Student: The target is a methyl-accepting chemotaxis protein from Bacillus pacificus.

Target sequence: MAELKSSEGNGRLNSLQQMMNTTKQSMSMVKLEVVDLKEKAIKIKEIAVLVTSIAEQTNLLALNAAIEAARAGERGKGFAVVAGEVRKLAESTKKEVQEVLGLIDGINQKVYSISDSVINTNGLAL

Starting minibinder: SPSFADLLREAARLAHEAFAYAARLGHPEIGGQVYELRKQISRVAIRYAYSLGANDERDKEDLREIIRKIRELADRLDEIAAS

All structures and binding effects here are computed, with nothing measured at the bench.

What does the binder edit A23->Y do in the first trial?

Tutor: Predicted binding is far weaker, so the starting design stays the parent. A23, in helix 1, rests against the target's F79. With tyrosine, the binder cannot be placed reliably, perhaps because the ring has too little room.

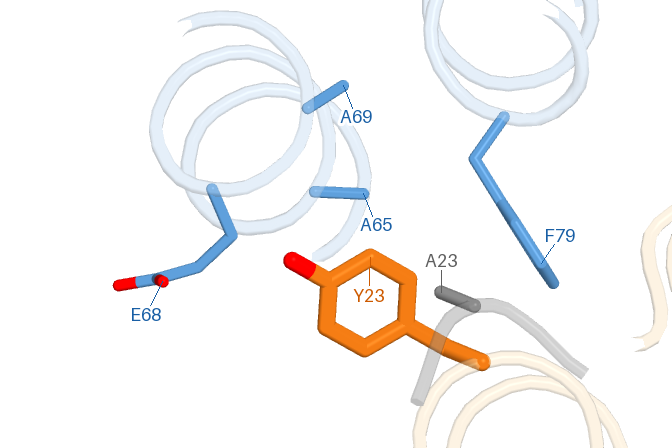
A23->Y, with the old side chain gray, the new one orange, and target residues A65, E68, A69 and F79 blue. These views use one predicted model apiece and draw its polar contacts as dashes; the text counts only contacts that most of the models share.

Student: What about Y35->L with Y50->R?

Tutor: Computed binding goes up, and both helix 2 edits enter the parent. Y35 touches target E85, V86 and L89, whereas leucine meets V82 and V86. Y50 hydrogen-bonds to target E99 and lies against V100 and L103, whereas arginine forms a salt bridge with E99. Both suit their neighbours chemically, but their effects cannot be separated.

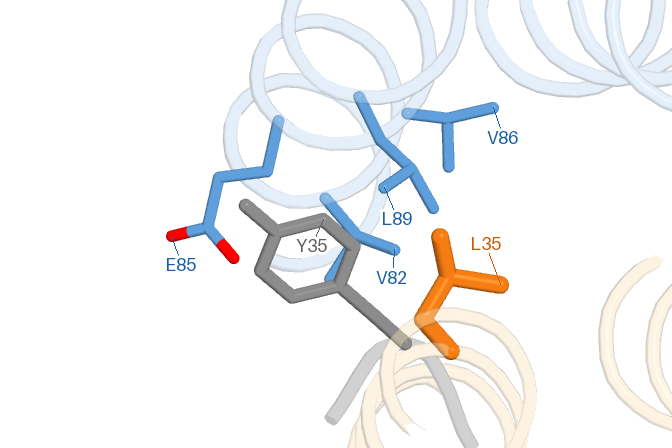
Y35->L beside target V82, E85, V86 and L89.

Student: And F4->Y with E36->R?

Tutor: Predicted binding holds level, so neither is kept. Either ring at position 4, in helix 1, leans on target I47. Position 36, in helix 2, makes no lasting target contact with either charge.

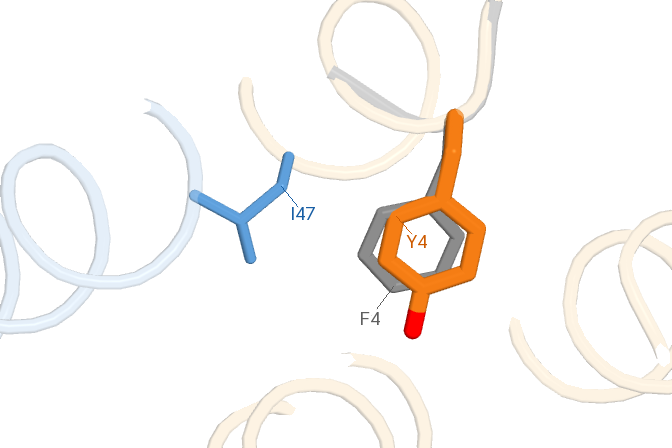
F4->Y next to target I47.

Student: How does A49->M fare?

Tutor: Predicted binding is stronger, making this the parent. Alanine, in helix 2, packs only against target V100. Methionine also reaches I44, I47, A48 and V51, so its long, flexible side chain probably fills a hydrophobic hollow. Binder H16 also regains a hydrogen bond to target T58.

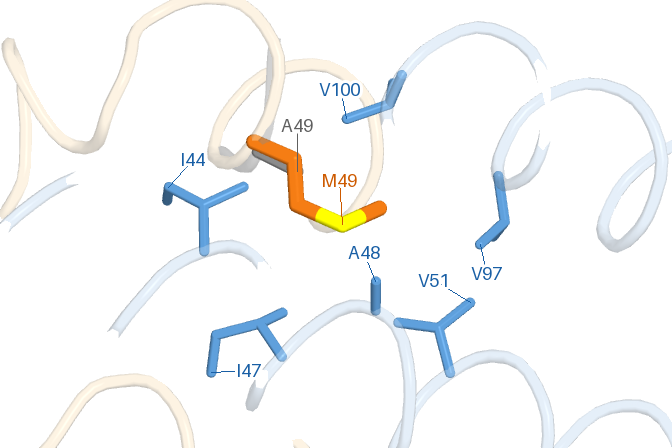
A49->M among target I44, I47, A48, V51 and V100.

Student: What happens with G26->L and M49->A?

Tutor: Computed binding is about the same, and the parent stands. Alanine only grazes target I44 and V100. In the binder's loop, however, leucine settles against target A72 and R75, where glycine merely brushes R75. That gain may offset the loss of methionine.

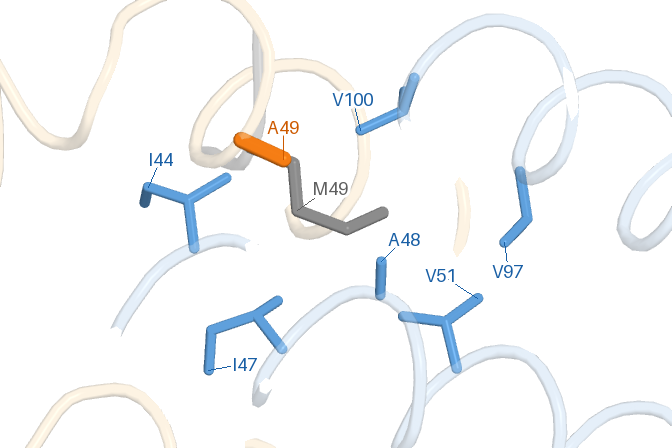
M49->A with target I44, I47, A48, V51 and V100.

Student: And L35->F?

Tutor: It makes little difference to predicted binding and is dropped. The ring keeps the parent's contacts with target V82, E85 and V86 and adds L89. Hydrogen bonds from the binder's L25 backbone and S42 to target R75 and T93 disappear, possibly cancelling any benefit.

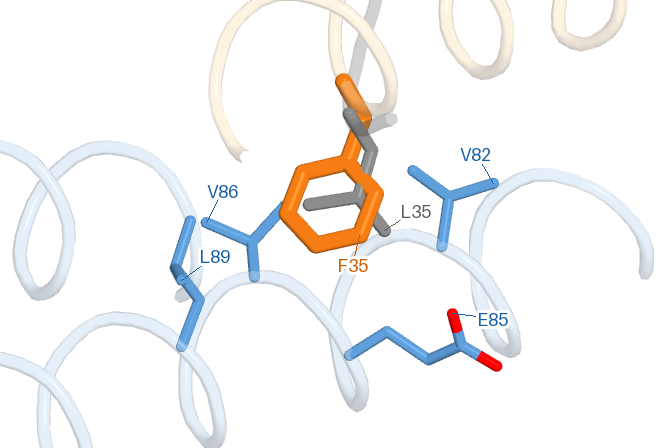
L35->F near target V82, E85, V86 and L89.

Student: What does G26->L do alongside M49->L?

Tutor: Computed binding hardly moves, so the parent is unchanged. Binder L26 again reaches target A72 and R75, while L49 keeps methionine's partners except target V51. Leucine seems a tolerable substitute, though the loop edit could mask a cost.

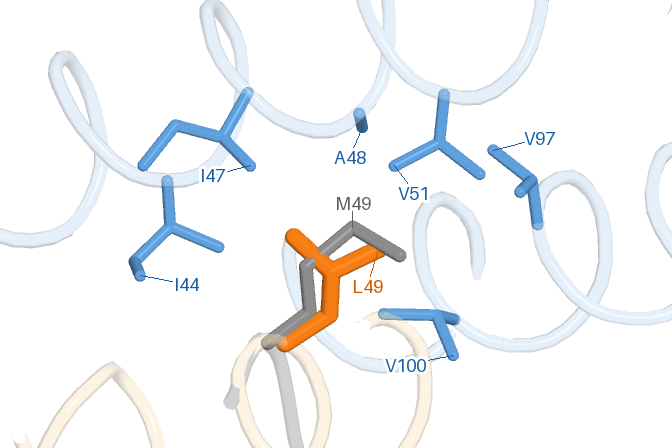
M49->L among target I44, I47, A48, V51 and V100.

Student: How about I46->N with L52->Q?

Tutor: Computed binding goes down sharply, and both are discarded. I46, in helix 2, presses against target E96, while asparagine only skims E96 and V100. L52, in the following loop, contacts target K40 and I107, while glutamine meets I44 instead. Lost nonpolar packing is a plausible cause at either position.

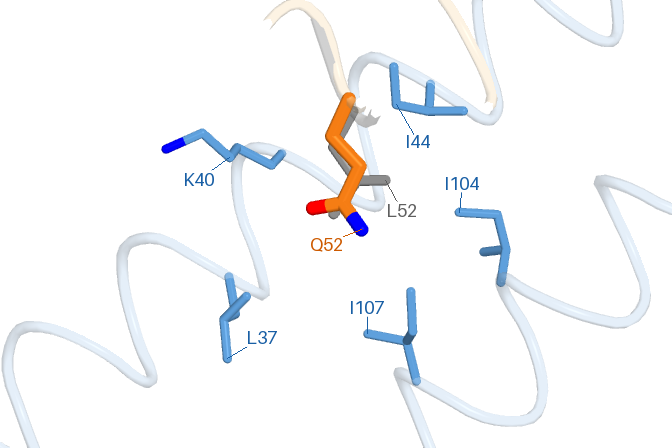
L52->Q beside target K40, I44 and I107.

Student: And G26->L with L35->R?

Tutor: This pair gives stronger predicted binding and becomes the parent. Binder L26 now lies against target A69, R75 and G76, well beyond glycine's reach. R35 keeps target V86 but gives up V82 and E85, and no salt bridge with E85 appears. The added loop packing may help, but this trial isolates neither edit.

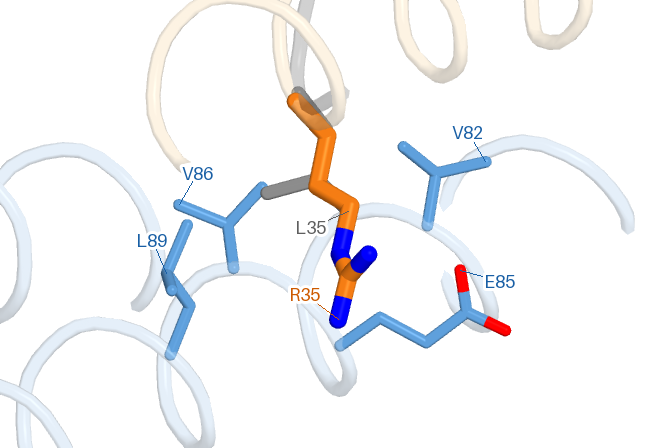
L35->R with target V82, E85, V86 and L89.

Student: What comes of S42->N with L52->K?

Tutor: Predicted binding is much weaker, so neither carries forward. In the parent, S42 in helix 2 hydrogen-bonds to target T93, and L52 sits against target K40, I44 and I107. The variant has no dependable placement. Lysine may be unwelcome beside a positive charge and hydrophobic side chains, or asparagine may fit poorly in serine's space.

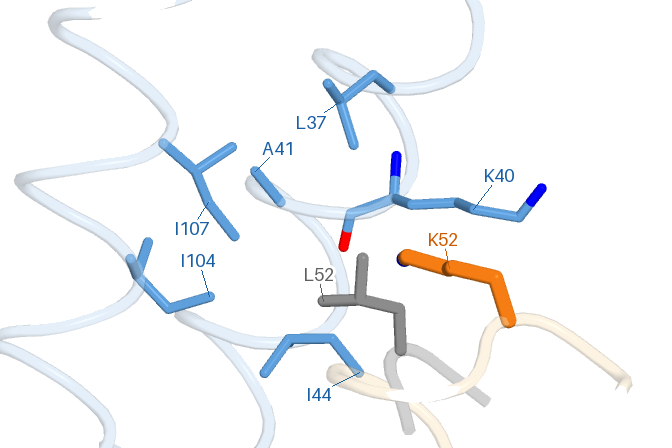
L52->K overlaid on the parent's pose, near target K40, I44 and I107.

Student: What about F4->T?

Tutor: Computed binding stays roughly level, and the parent keeps F4. Threonine loses the contact with target I47, but binder L8 and Y48 take it up, which may explain why the ring is dispensable.

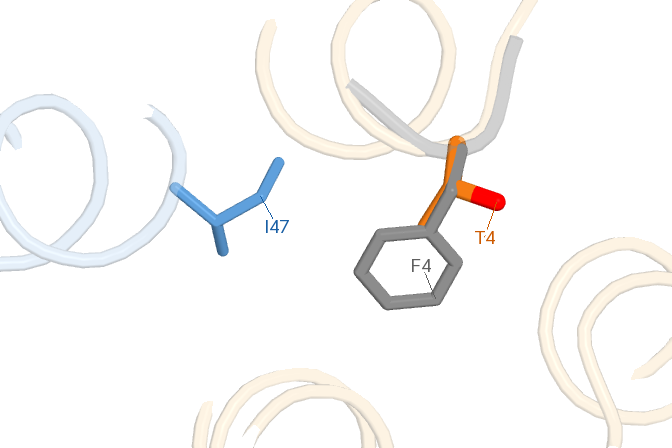
F4->T beside target I47.

Student: And M49->F?

Tutor: Predicted binding becomes far weaker, so methionine stays. Phenylalanine retains target I44, A48 and V100 and trades I47 for V97. Elsewhere, binder R50 loses its salt bridge to target E99, and binder L26 loses target A69 and G76. The rigid ring may fit only by shifting the whole binder.

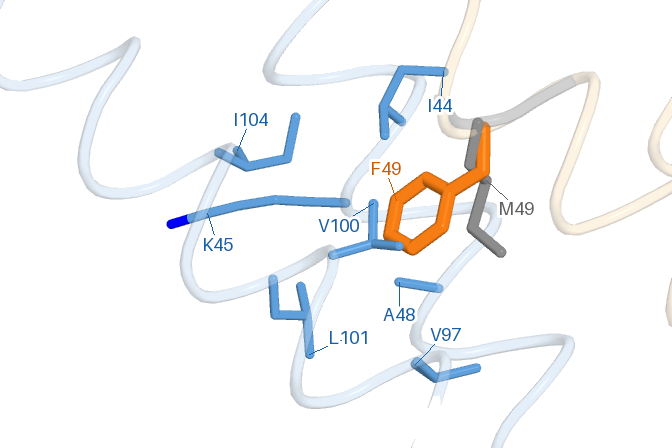
M49->F among target I44, A48, V97 and V100.

Student: How do L8->M and L26->Q turn out?

Tutor: There is no clear change in computed binding, and the parent remains. L8, in helix 1, rests on target L50 and I54, while methionine only brushes those and V51. Glutamine at 26 touches target A72 in place of A69, R75 and G76. These thinner contacts do not explain the level result.

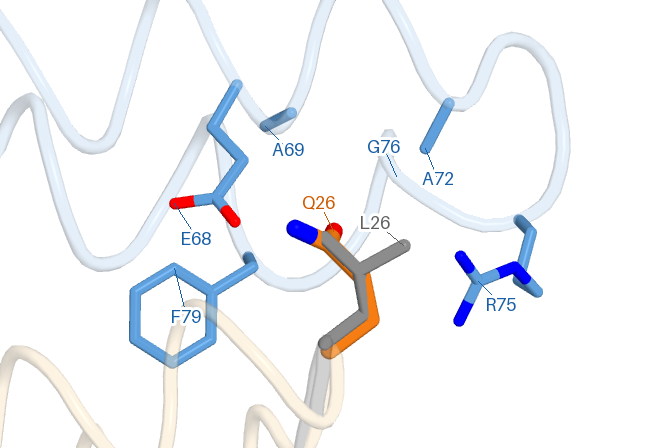
L26->Q near target A69, A72, R75 and G76.

Student: What does L52->Y do?

Tutor: Predicted binding is essentially unchanged, so leucine is retained. Tyrosine keeps target K40 and I107 and exchanges I44 for A41 and I104, while binder R50 switches its salt bridge from target E99 to E96. The site apparently accepts a larger side chain with ample nonpolar surface.

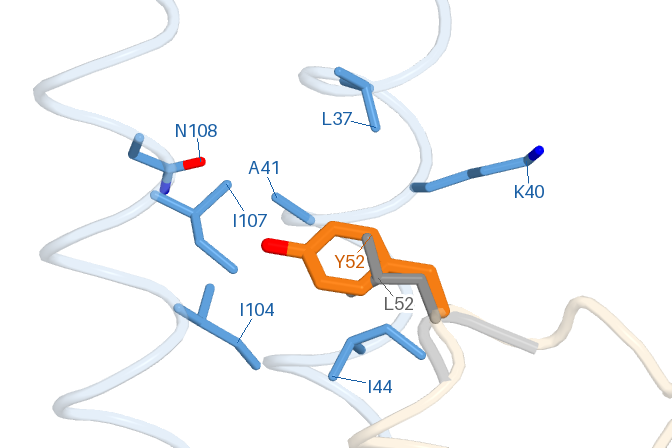
L52->Y with target K40, A41, I44, I104 and I107.

Student: And L8->F with L52->Q?

Tutor: Computed binding goes down a long way, and neither is adopted. Phenylalanine keeps target L50 and I54 and adds V51. Glutamine holds only target I44, losing K40 and I107, and binder L26 slips off target A69 and G76. Both trials with Q52 fare badly, which casts suspicion on it, though each includes another edit.

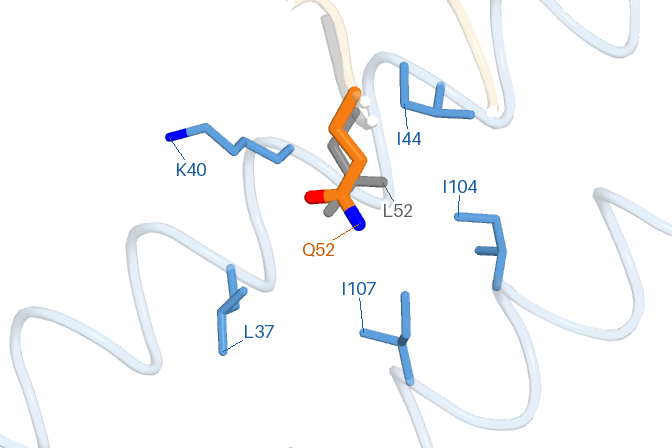
L52->Q near target K40, I44 and I107.

Student: What about R50->Y with L52->F?

Tutor: The result is far weaker predicted binding, leaving the parent in place. There, R50 pairs with target E99 and touches V100, and L52 meets target K40, I44 and I107. The variant yields no trustworthy arrangement to compare. Since tyrosine is tolerated at 52, losing the salt bridge is a reasonable suspect, but phenylalanine is not cleared.

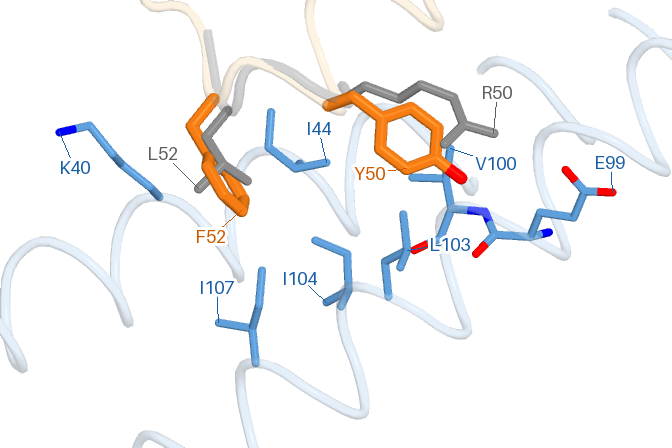
R50->Y and L52->F overlaid on the parent's pose, with target K40, I44, E99, V100 and I107.

Student: And A22->G with P28->N?

Tutor: Computed binding goes down steeply, so both are set aside. A22, in helix 1, touches target F79, and P28, in helix 2, touches target G78 and F79. The variant's position is too uncertain to assign contacts. The edits may loosen the packing around F79, or make the binder's turn too flexible.

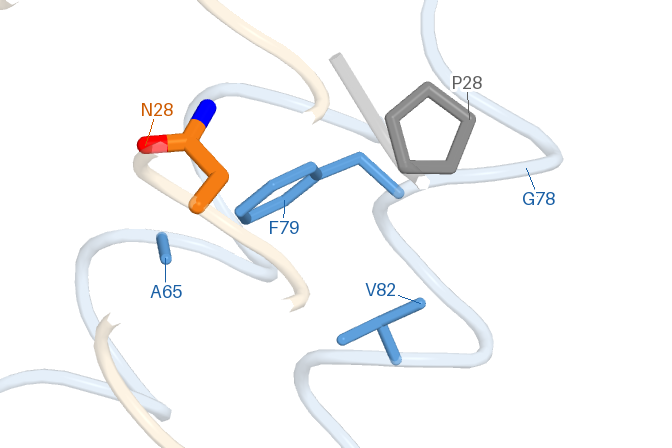
P28->N overlaid on the parent's pose, beside target A65, G78, F79 and V82.

Student: Which design is best overall?

Tutor: The parent carrying G26->L, Y35->R (by way of leucine), A49->M and Y50->R. Its predicted binding is far stronger than the starting design's, and its interface is modelled with confidence.

Final sequence: SPSFADLLREAARLAHEAFAYAARLLHPEIGGQVRELRKQISRVAIRYMRSLGANDERDKEDLREIIRKIRELADRLDEIAAS

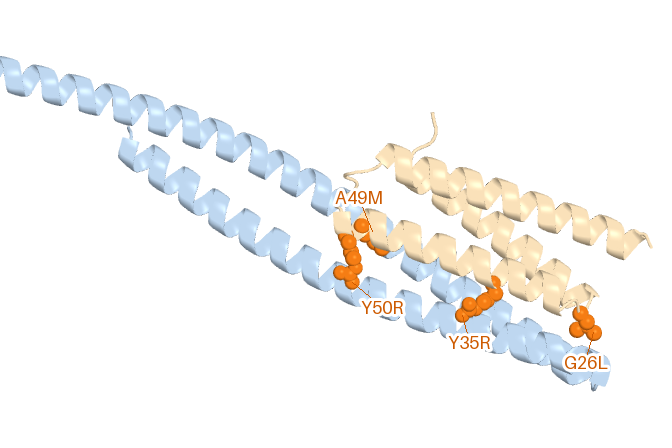
The final complex, with the target pale blue, the binder pale orange, and side chains that differ from the start as orange spheres.

Student: So what does this target want from a binder?

Tutor: The predictions favor a long, mostly nonpolar face laid along the target's helices. The clearest preference is at binder position 49, for a flexible hydrophobic side chain such as methionine among target I44, I47, A48 and V100. Nearby, they favor leucine or tyrosine at 52 against target K40 and I107, and probably arginine at 50 opposite target E99.

At the other end, the best design surrounds target F79 with binder F19, small A22 and A23, and P28. Binder L26 and R35 help as a pair, though both positions tolerate other residues. In between, binder R38 and S42 hydrogen-bond to target T58 and T93, and binder I46 rests on target E96 and V97, but their separate contributions are untested. Binder position 4 is forgiving.

The predictions argue against tyrosine at 23 and phenylalanine at 49. Less certainly, because the edits come in pairs, they also disfavor glutamine or lysine at 52, asparagine at 42 or 46, and replacing A22 and P28 with glycine and asparagine.